Designing a minibinder against a cyanobacterial phosphorylase

The target is a phosphorylase from Cyanophyceae, possibly a single domain of it: MREGIGSSLEIDAILVPQGAEYATVQRACRSSLPVFAIPAGAAVAEYLPRLPLGSWQRVLVMGLCGSLDDRYGIGDVVLYRATISISGRCLECDRELLAGLVGVSPDKDPVLALTSPEVVFRSAAKQQYRQQLGAVVVDMEGQTVQSILAKWGIAVGTIRVVSDDSHHDLPDLSDAFDDRGQLQSWSLVKAVAQDPVAGFRLVQGSLQALRVLDRVARQLN

The starting design is a minibinder of 67 residues: MVSLDEMAKILAQLPKYLKEGVSEETKEKMREALDFYDDEFKDDDPDDEESKIVKALARIRREVLSR

The two are predicted to dock like this:
């Protein structure tokens, strides 16, 4: 008999970027653990205080990420060792929680993950961040969540699944986010219309990664 | 990230907003990407939201990528 990872580690809550990621984890996770949707990007900072942070000691962040390194392909499960910002600020994840989570990604060591306030869409930029900062994956809110929760004394672990590889461009989404980190529907259509092959890759990679995310979330039961 | 419903809506609008004639080179790359998707998911039963994406991709194949 195998214990669920969430139960054995006494995780109090799971935080997941809103949208398809949240819907996937919420549907898959049948434990008594509450799952909360959070905004992507910098907007998460204003949102987190609305959650019952004072009652939590251990939190798991789950979702998707982009790859900055050829060793990490679409569908790969990654466990964060630390986050690093564009400016090079590095925050280590909780070591005790991390040690309990290593079985989720047995074939790969925990990783350094970039937090970027903007989508990293050009493959050249992905390679440049890998070379300059040593990060091998990227998301939009990881360090923001980690740093805010740390002020409350909350230990954070992060599990993500790669949705885009390091050698293909995403659509140019640079104009797509508003002040609150919400994607504008017209801007998304425009970006995909300008590079429909990149758009198809993004859809396909996201669906593939969401299937893996579902499987990982079920392991927490 | 956007929901699967929003993703499907974006894809459903693409035939209307694609620029004047997609090049044959780009069409071939789009076909290759769609063929990979079909192979990856051919044995799966999509849920309601995924079904909307499947339908939107099929429409793009018919209306933009047909020979």
């Amino acid at each position: 008999m195998r214990e669920g990872i969430g139960s054995s580690l006494e995780i109090d809550a799971i935080l997941v970027p809103q949208g398809a990621e949240y819907a996937t984890v919420q549907r898959a996770c049948r434990s008594s653990l509450p799952v909360f949707a959070i905004p992507a990007g910098a907007a998460v900072a204003e949102y987190l205080p609305r959650l019952p942070l004072g009652s939590w000691q251990r939190v798991l962040v789950m979702g998707l990420c982009g790859s900055l390194d050829d060793r990490y392909g679409i569908g790969d499960v990654v466990l964060y060792r630390a986050t690093i910002s564009i400016s090079g600020r590095c925050l280590e994840c909780d070591r005790e929680l991390l040690a309990g989570l290593v079985g989720v990604s047995p074939d790969k060591d925990p990783v350094l993950a970039l937090t970027s306030p903007e989508v990293v869409f050009r493959s050249a930029a992905k390679q440049q961040y890998r070379q300059q900062l040593g990060a091998v994956v990227v998301d939009m809110e990881g360090q923001t969540v980690q740093s805010i929760l740390a002020k409350w004394g909350i230990a954070v672990g992060t599990i993500r699944v790669v949705s885009d590889d390091s050698h293909h461009d995403l659509p140019d989404l640079s104009d797509a986010f508003d002040d609150r980190g919400q994607l504008q529907s017209w801007s998304l259509v425009k970006a995909v219309a300008q590079d429909p092959v990149a758009g198809f890759r993004l859809v396909q990679g996201s669906l593939q990664a969401l299937r893996v995310l579902d499987r990982v979330a079920r392991q927490l039961n | 990230m956007v929901s699967l419903d929003e993703m499907a809506k974006i894809l459903a609008q693409l035939p209307k907003y694609l620029k004047e004639g997609v090049s044959e080179e780009t069409k071939e790359k789009m076909r290759e990407a769609l063929d990979f998707y079909d192979d990856e998911f051919k044995d799966d039963d999509p849920d309601d939201e995924e079904s909307k994406i499947v339908k939107a991709l099929a429409r793009i194949r018919r209306e933009v990528l047909s020979r």

The structures and binding effects described here were computed, not measured, and are at best plausible estimates.

1. L34W was predicted to diminish binding sharply. In the binder's second helix, leucine and tryptophan both packed against target F200, so the larger ring found no new partner, while binder Y37 lost contact with target L207. The indole may have been too bulky to fit without disturbing its neighbours. The starting design remained the baseline.

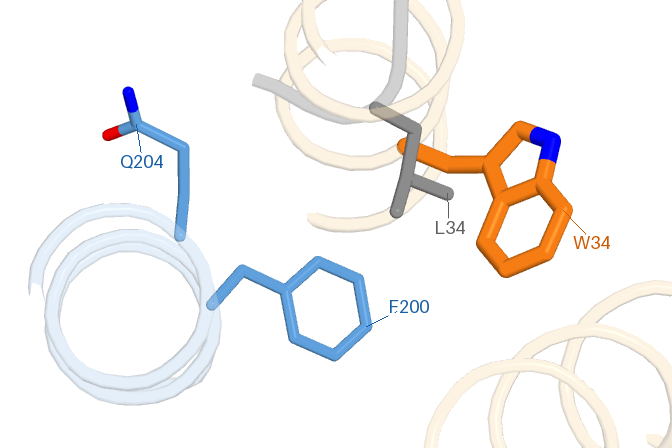
L34W beside target F200 and Q204, with the old side chain in gray, the new one in orange and target residues in blue. Dashes in these pictures mark polar contacts in a single prediction; the text goes by what most predictions agree on, which may be fewer bonds.

2. M1F came out behind in the prediction and was dropped. The binder's N-terminal methionine had formed a backbone-to-backbone hydrogen bond with target Q18. Phenylalanine instead made a backbone hydrogen bond to target E21 and lay against F177, and binder F36 reached target Q204. These new contacts apparently did not make up for the original attachment.

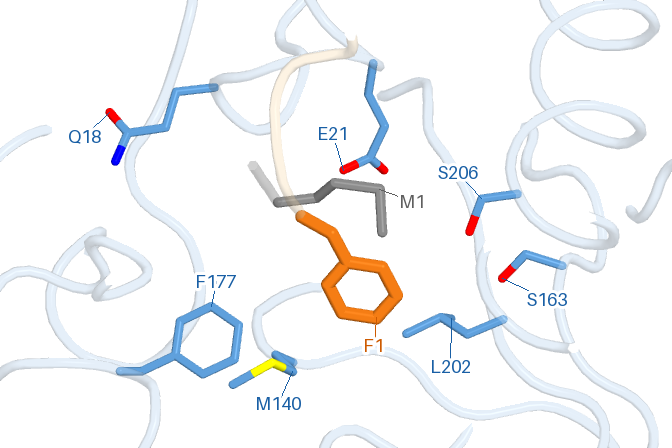
M1F with target Q18, E21, F177 and nearby residues.

3. Predicted affinity increased with E40S, which became the baseline. In the second helix, glutamate had only grazed target Q208, and serine only grazed Q204, although binder F36 now packed against Q204. Removing a long, charged side chain with no salt-bridge partner on the target may have let the helix settle, but the contacts explain little.

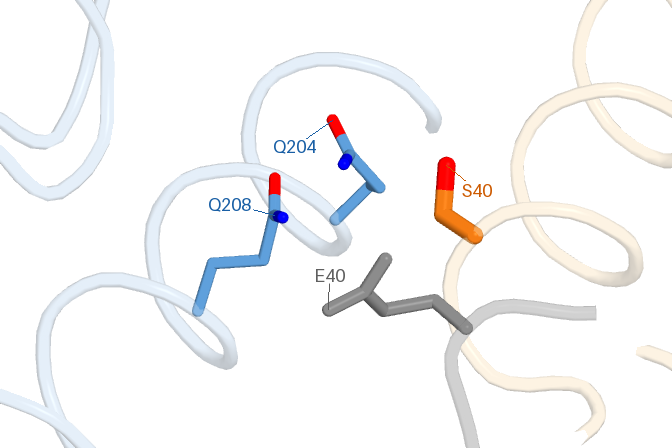
E40S near target Q204 and Q208.

4. Y37I was predicted to boost binding greatly and was carried forward. Tyrosine, in the second helix, had rested on target Q204 and L207, whereas isoleucine kept only Q204. Elsewhere, binder L4 gained packing with target L210 and binder K29 with target V197, and binder D44 made a backbone hydrogen bond to target R211, though binder F41 left Q204. The smaller side chain probably allowed the whole binder to seat better.

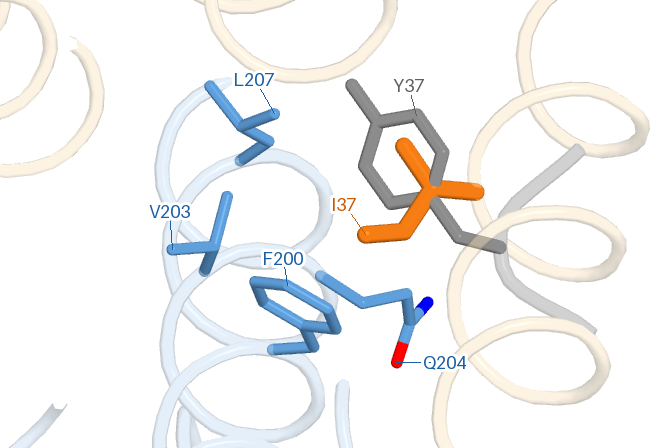
Y37I among target F200, V203, Q204 and L207.

5. A33I was predicted to stabilize the complex and joined the baseline. Alanine, one helical turn before position 37, had packed only against target F200. Isoleucine extended that contact to V197 and R201, suggesting that it filled space a methyl group could not reach.

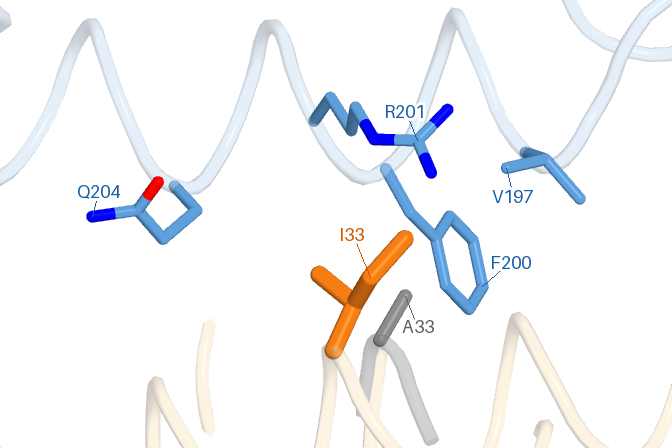
A33I with target V197, F200, R201 and Q204.

6. M1F, tried on this new baseline, came out far behind in the prediction. By now methionine packed against target A20, E21, S206 and L210 and had backbone hydrogen bonds with Q18 and E21. Phenylalanine merely brushed Q18, G19 and E21. Binder S40 gained a backbone hydrogen bond to target R211, but binder D44 and D45 lost theirs, and the salt bridge from binder E49 to target R27 broke. A rigid ring seemed unable to lie where flexible methionine did, and M1 stayed.

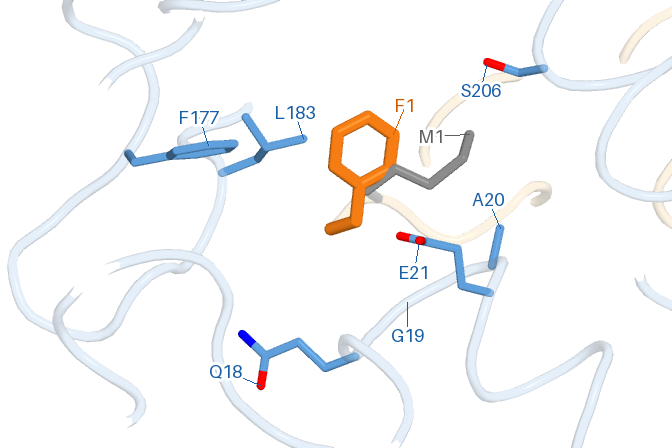
M1F with target Q18, G19, A20, E21 and surrounding residues.

7. With L18I, predicted affinity decreased, so leucine was retained. In the first helix, it had packed against target A193 and P196. Isoleucine made no lasting contact with the target, and binder E49 lost its salt bridge to target R27. The two side chains are isomers, but isoleucine branches closer to the backbone, which probably cost it the necessary reach.

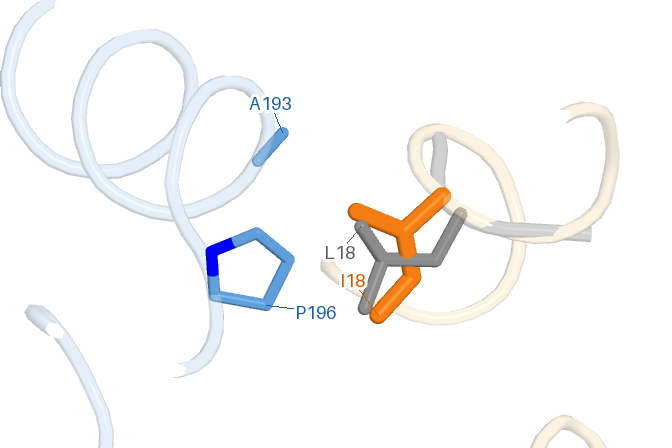
L18I opposite target A193 and P196.

8. R67Q left predicted binding essentially unchanged and was not adopted. Neither side chain at the binder's C-terminus made consistent contact with the target, which is presumably why losing the positive charge mattered so little.

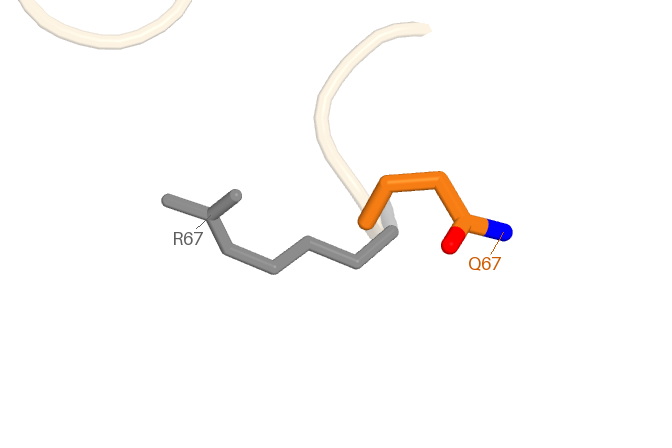
R67Q, with no target residue close enough to be shown.

9. Y17I came out level with the baseline in the prediction and was set aside. Tyrosine in the first helix had packed against target V189, while isoleucine only skimmed V189 and A193. The ring's contact therefore seemed to contribute little.

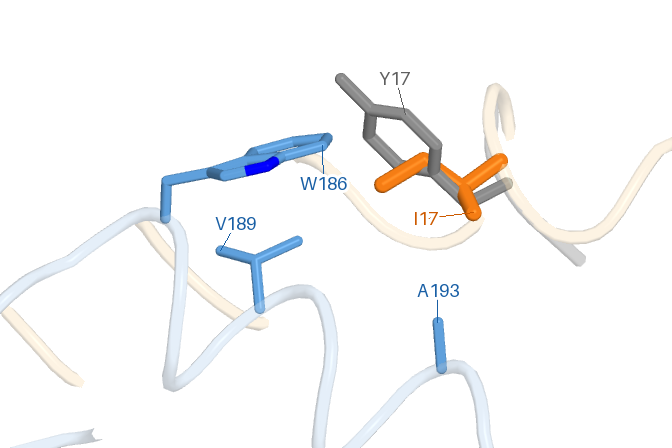
Y17I near target W186, V189 and A193.

10. Predicted affinity held steady with V2I, and valine stayed. Both residues in the binder's N-terminal loop formed a backbone-to-backbone hydrogen bond with target A20. Isoleucine added packing against target L183 and L188 to no evident benefit, so the main chain may matter more here than the side chain.

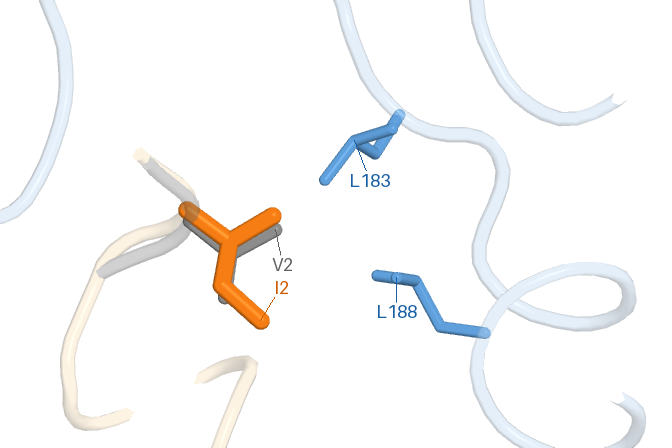
V2I beside target L183 and L188.

11. L57Y was predicted to destabilize the complex severely and was discarded. Leucine in the third helix had packed against target F200, and tyrosine reached V203 as well. Binder M1 and I33 gained contacts too, but binder L4 left target A20, binder F41 left target L207, and the salt bridge from binder E49 to target R27 disappeared. A large ring with a polar hydroxyl probably fitted this nonpolar site poorly and shifted the binder.

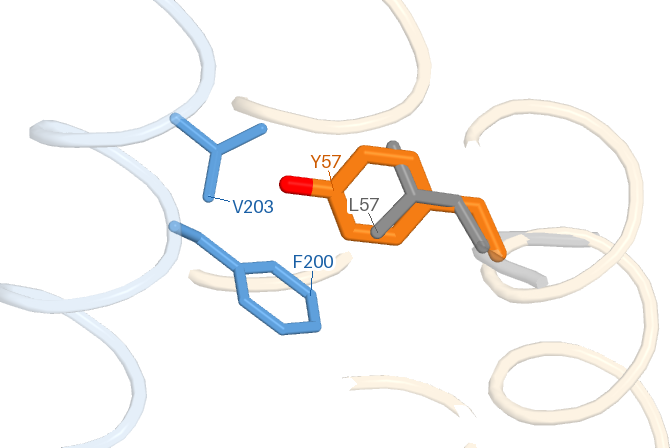
L57Y with target F200 and V203.

12. The M7F variant was predicted to bind worse, so the baseline stood. Both side chains in the first helix packed against target V203, but with phenylalanine, binder M1 lost target L210 and binder E49 lost its pairing with target R27. The stiffer ring may have displaced the nearby N-terminus.

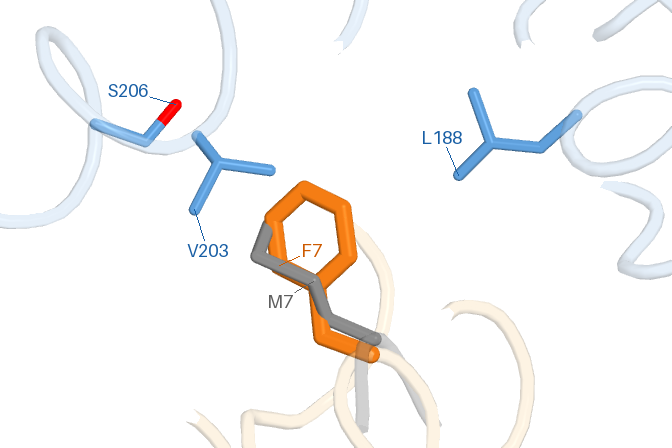
M7F among target L188, V203 and S206.

13. L34F made no clear difference to predicted binding and was not kept. Phenylalanine packed against target F200, as leucine had. Contacts along the first helix were reshuffled: binder I10 gained target S185, binder L11 moved from target V203 to F200, binder L14 traded target A193 for V189, and binder L18 lost A193. Position 34 apparently had room for a phenyl ring, though tryptophan had fared poorly in the starting design.

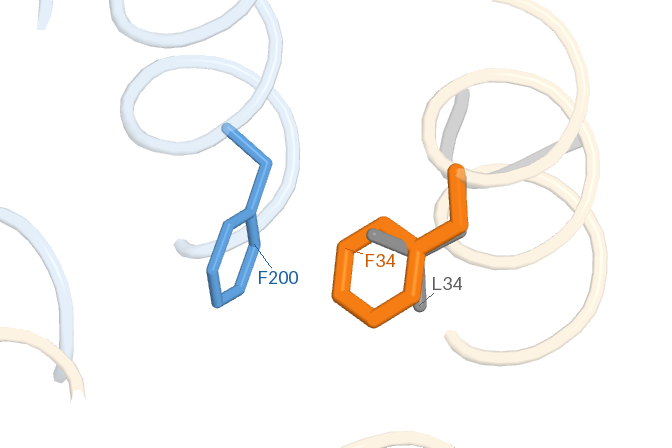
L34F against target F200.

14. Predicted affinity decreased steeply with I33F, and isoleucine remained. Phenylalanine touched the same target residues, V197, F200 and R201, while binder F41 lost its packing with target L207. The ring may have overfilled the space that isoleucine occupied, levering the far end of the second helix away.

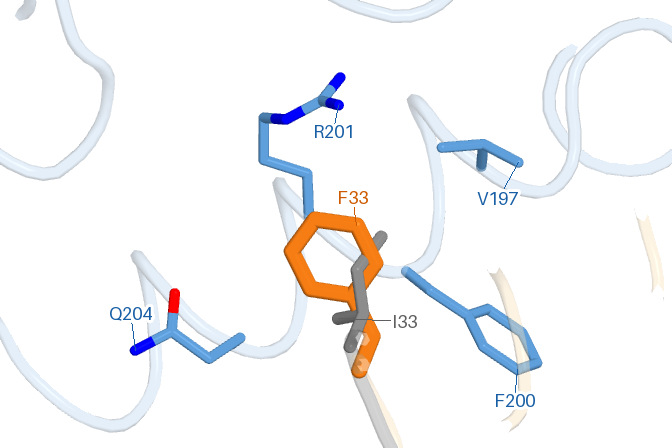
I33F with target V197, F200, R201 and Q204.

15. I33E was predicted to bind about as well as the baseline, which it did not replace. Glutamate gave up target V197 but still packed against F200 and R201, and it formed a salt bridge with R201. The charge pairing plausibly offset the lost hydrophobic contact. Position 33 thus seemed to accept a medium-sized side chain of either chemistry.

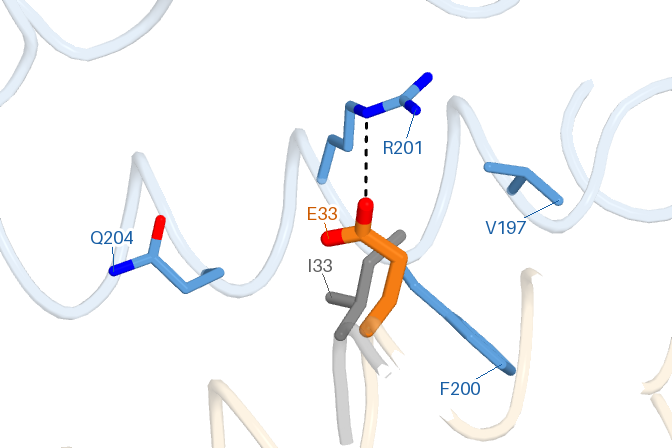
I33E with target R201 and neighbouring V197, F200 and Q204.

16. E50D was predicted to diminish binding drastically and was rejected. Glutamate in the third helix had formed a salt bridge with target R211, whereas aspartate, one methylene shorter, hardly reached L207 or R211. Binder D44 and D45 also lost their backbone hydrogen bonds to R211, and binder L4 lost target L210. Since the charge was the same, length was the likely cause: E50 may hold the arginine in place for the adjoining binder loop.

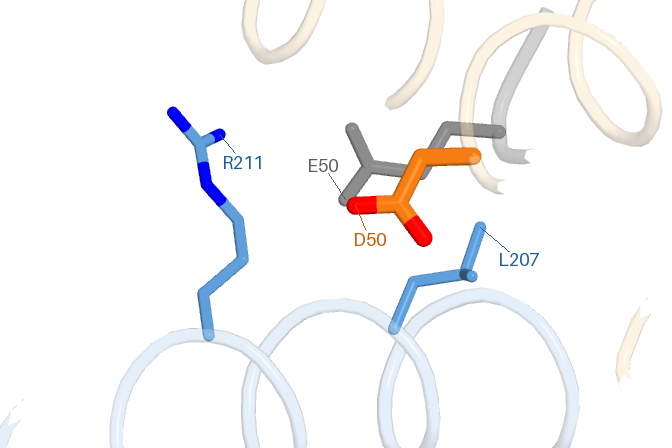
E50D near target L207 and R211.

17. L14F fell behind in the prediction and was not carried forward. Leucine in the first helix had packed against target V192 and A193, and phenylalanine added P196 and F200. However, binder L18 lost target A193, binder L4 lost target L210, and binder F41 lost target L207. The extra bulk appeared to gain local contacts at the expense of the wider fit.

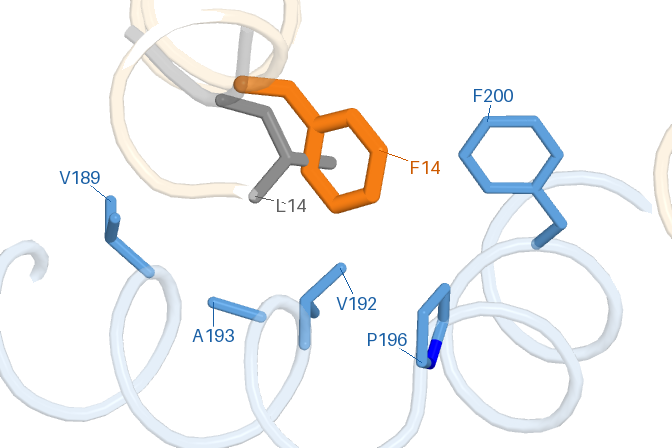
L14F among target V189, V192, A193, P196 and F200.

18. L14Y was predicted to bind far worse, and leucine again stayed. Tyrosine packed against target V192, P196 and F200 and hydrogen bonded to the backbone of P196, but it lost A193, as did binder L18. Binder Q13 left target V189, and binder M1 lost its backbone hydrogen bond to target E21. New contacts from binder M1 and I33 did not compensate. The ring probably crowded the site as phenylalanine had, with the added cost of placing a hydroxyl in nonpolar surroundings.

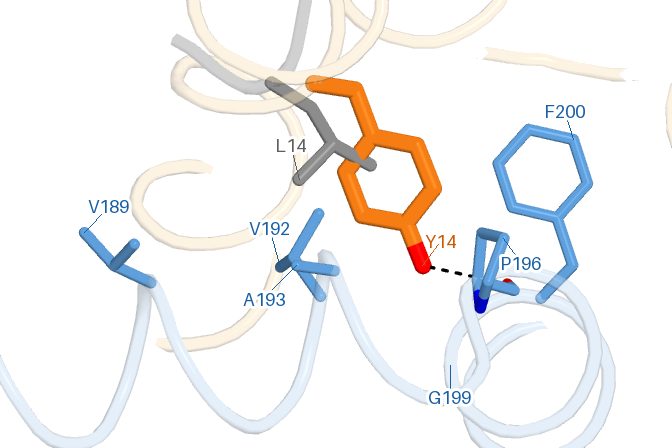
L14Y with target V192, P196, F200 and nearby residues.

The best design overall was the variant from paragraph 5, carrying A33I+Y37I+E40S. It had a confidently modelled interface and was predicted to bind far better than the start.

Its sequence was: MVSLDEMAKILAQLPKYLKEGVSEETKEKMREILDFIDDSFKDDDPDDEESKIVKALARIRREVLSR

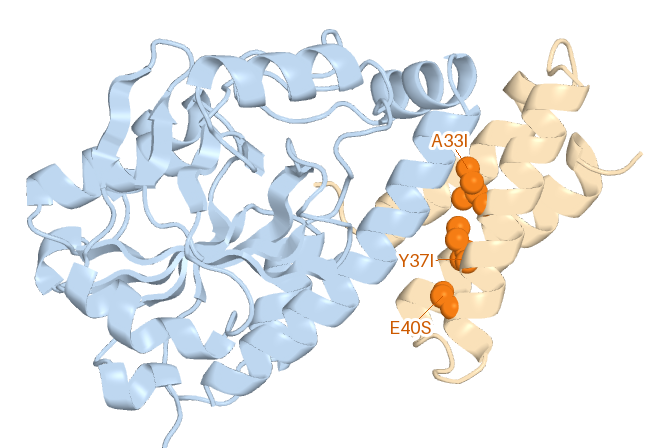
The final complex, with the target in pale blue, the binder in pale orange and the side chains that differ from the start as orange spheres.

For this target, the predictions favored medium-sized nonpolar side chains over the largely helical surface from L188 to L210. Binder L14 and L18 covered target V192, A193 and P196, and binder M7 met target V203. Binder M30, I33, L34, L57 and I60 gathered around target F200, although M30 and I60 were never varied. Near target Q204, isoleucine was strongly preferred to tyrosine at binder position 37, and serine did better than glutamate at 40. Position 33 did best with isoleucine, or with glutamate paired to target R201.

At the edges, the predictions favored a flexible methionine at binder position 1, with the N-terminal backbone bonded to target Q18 and A20, and a glutamate at 50 long enough to reach target R211. Positions 2, 17 and 67 tolerated the changes tried. They argued against aromatic rings at 1, 7, 14, 33 and 57, tryptophan at 34, isoleucine at 18 and aspartate at 50. Added bulk often came with lost contacts elsewhere, so a side chain's fit with the whole interface appeared to matter more than how much it touched locally.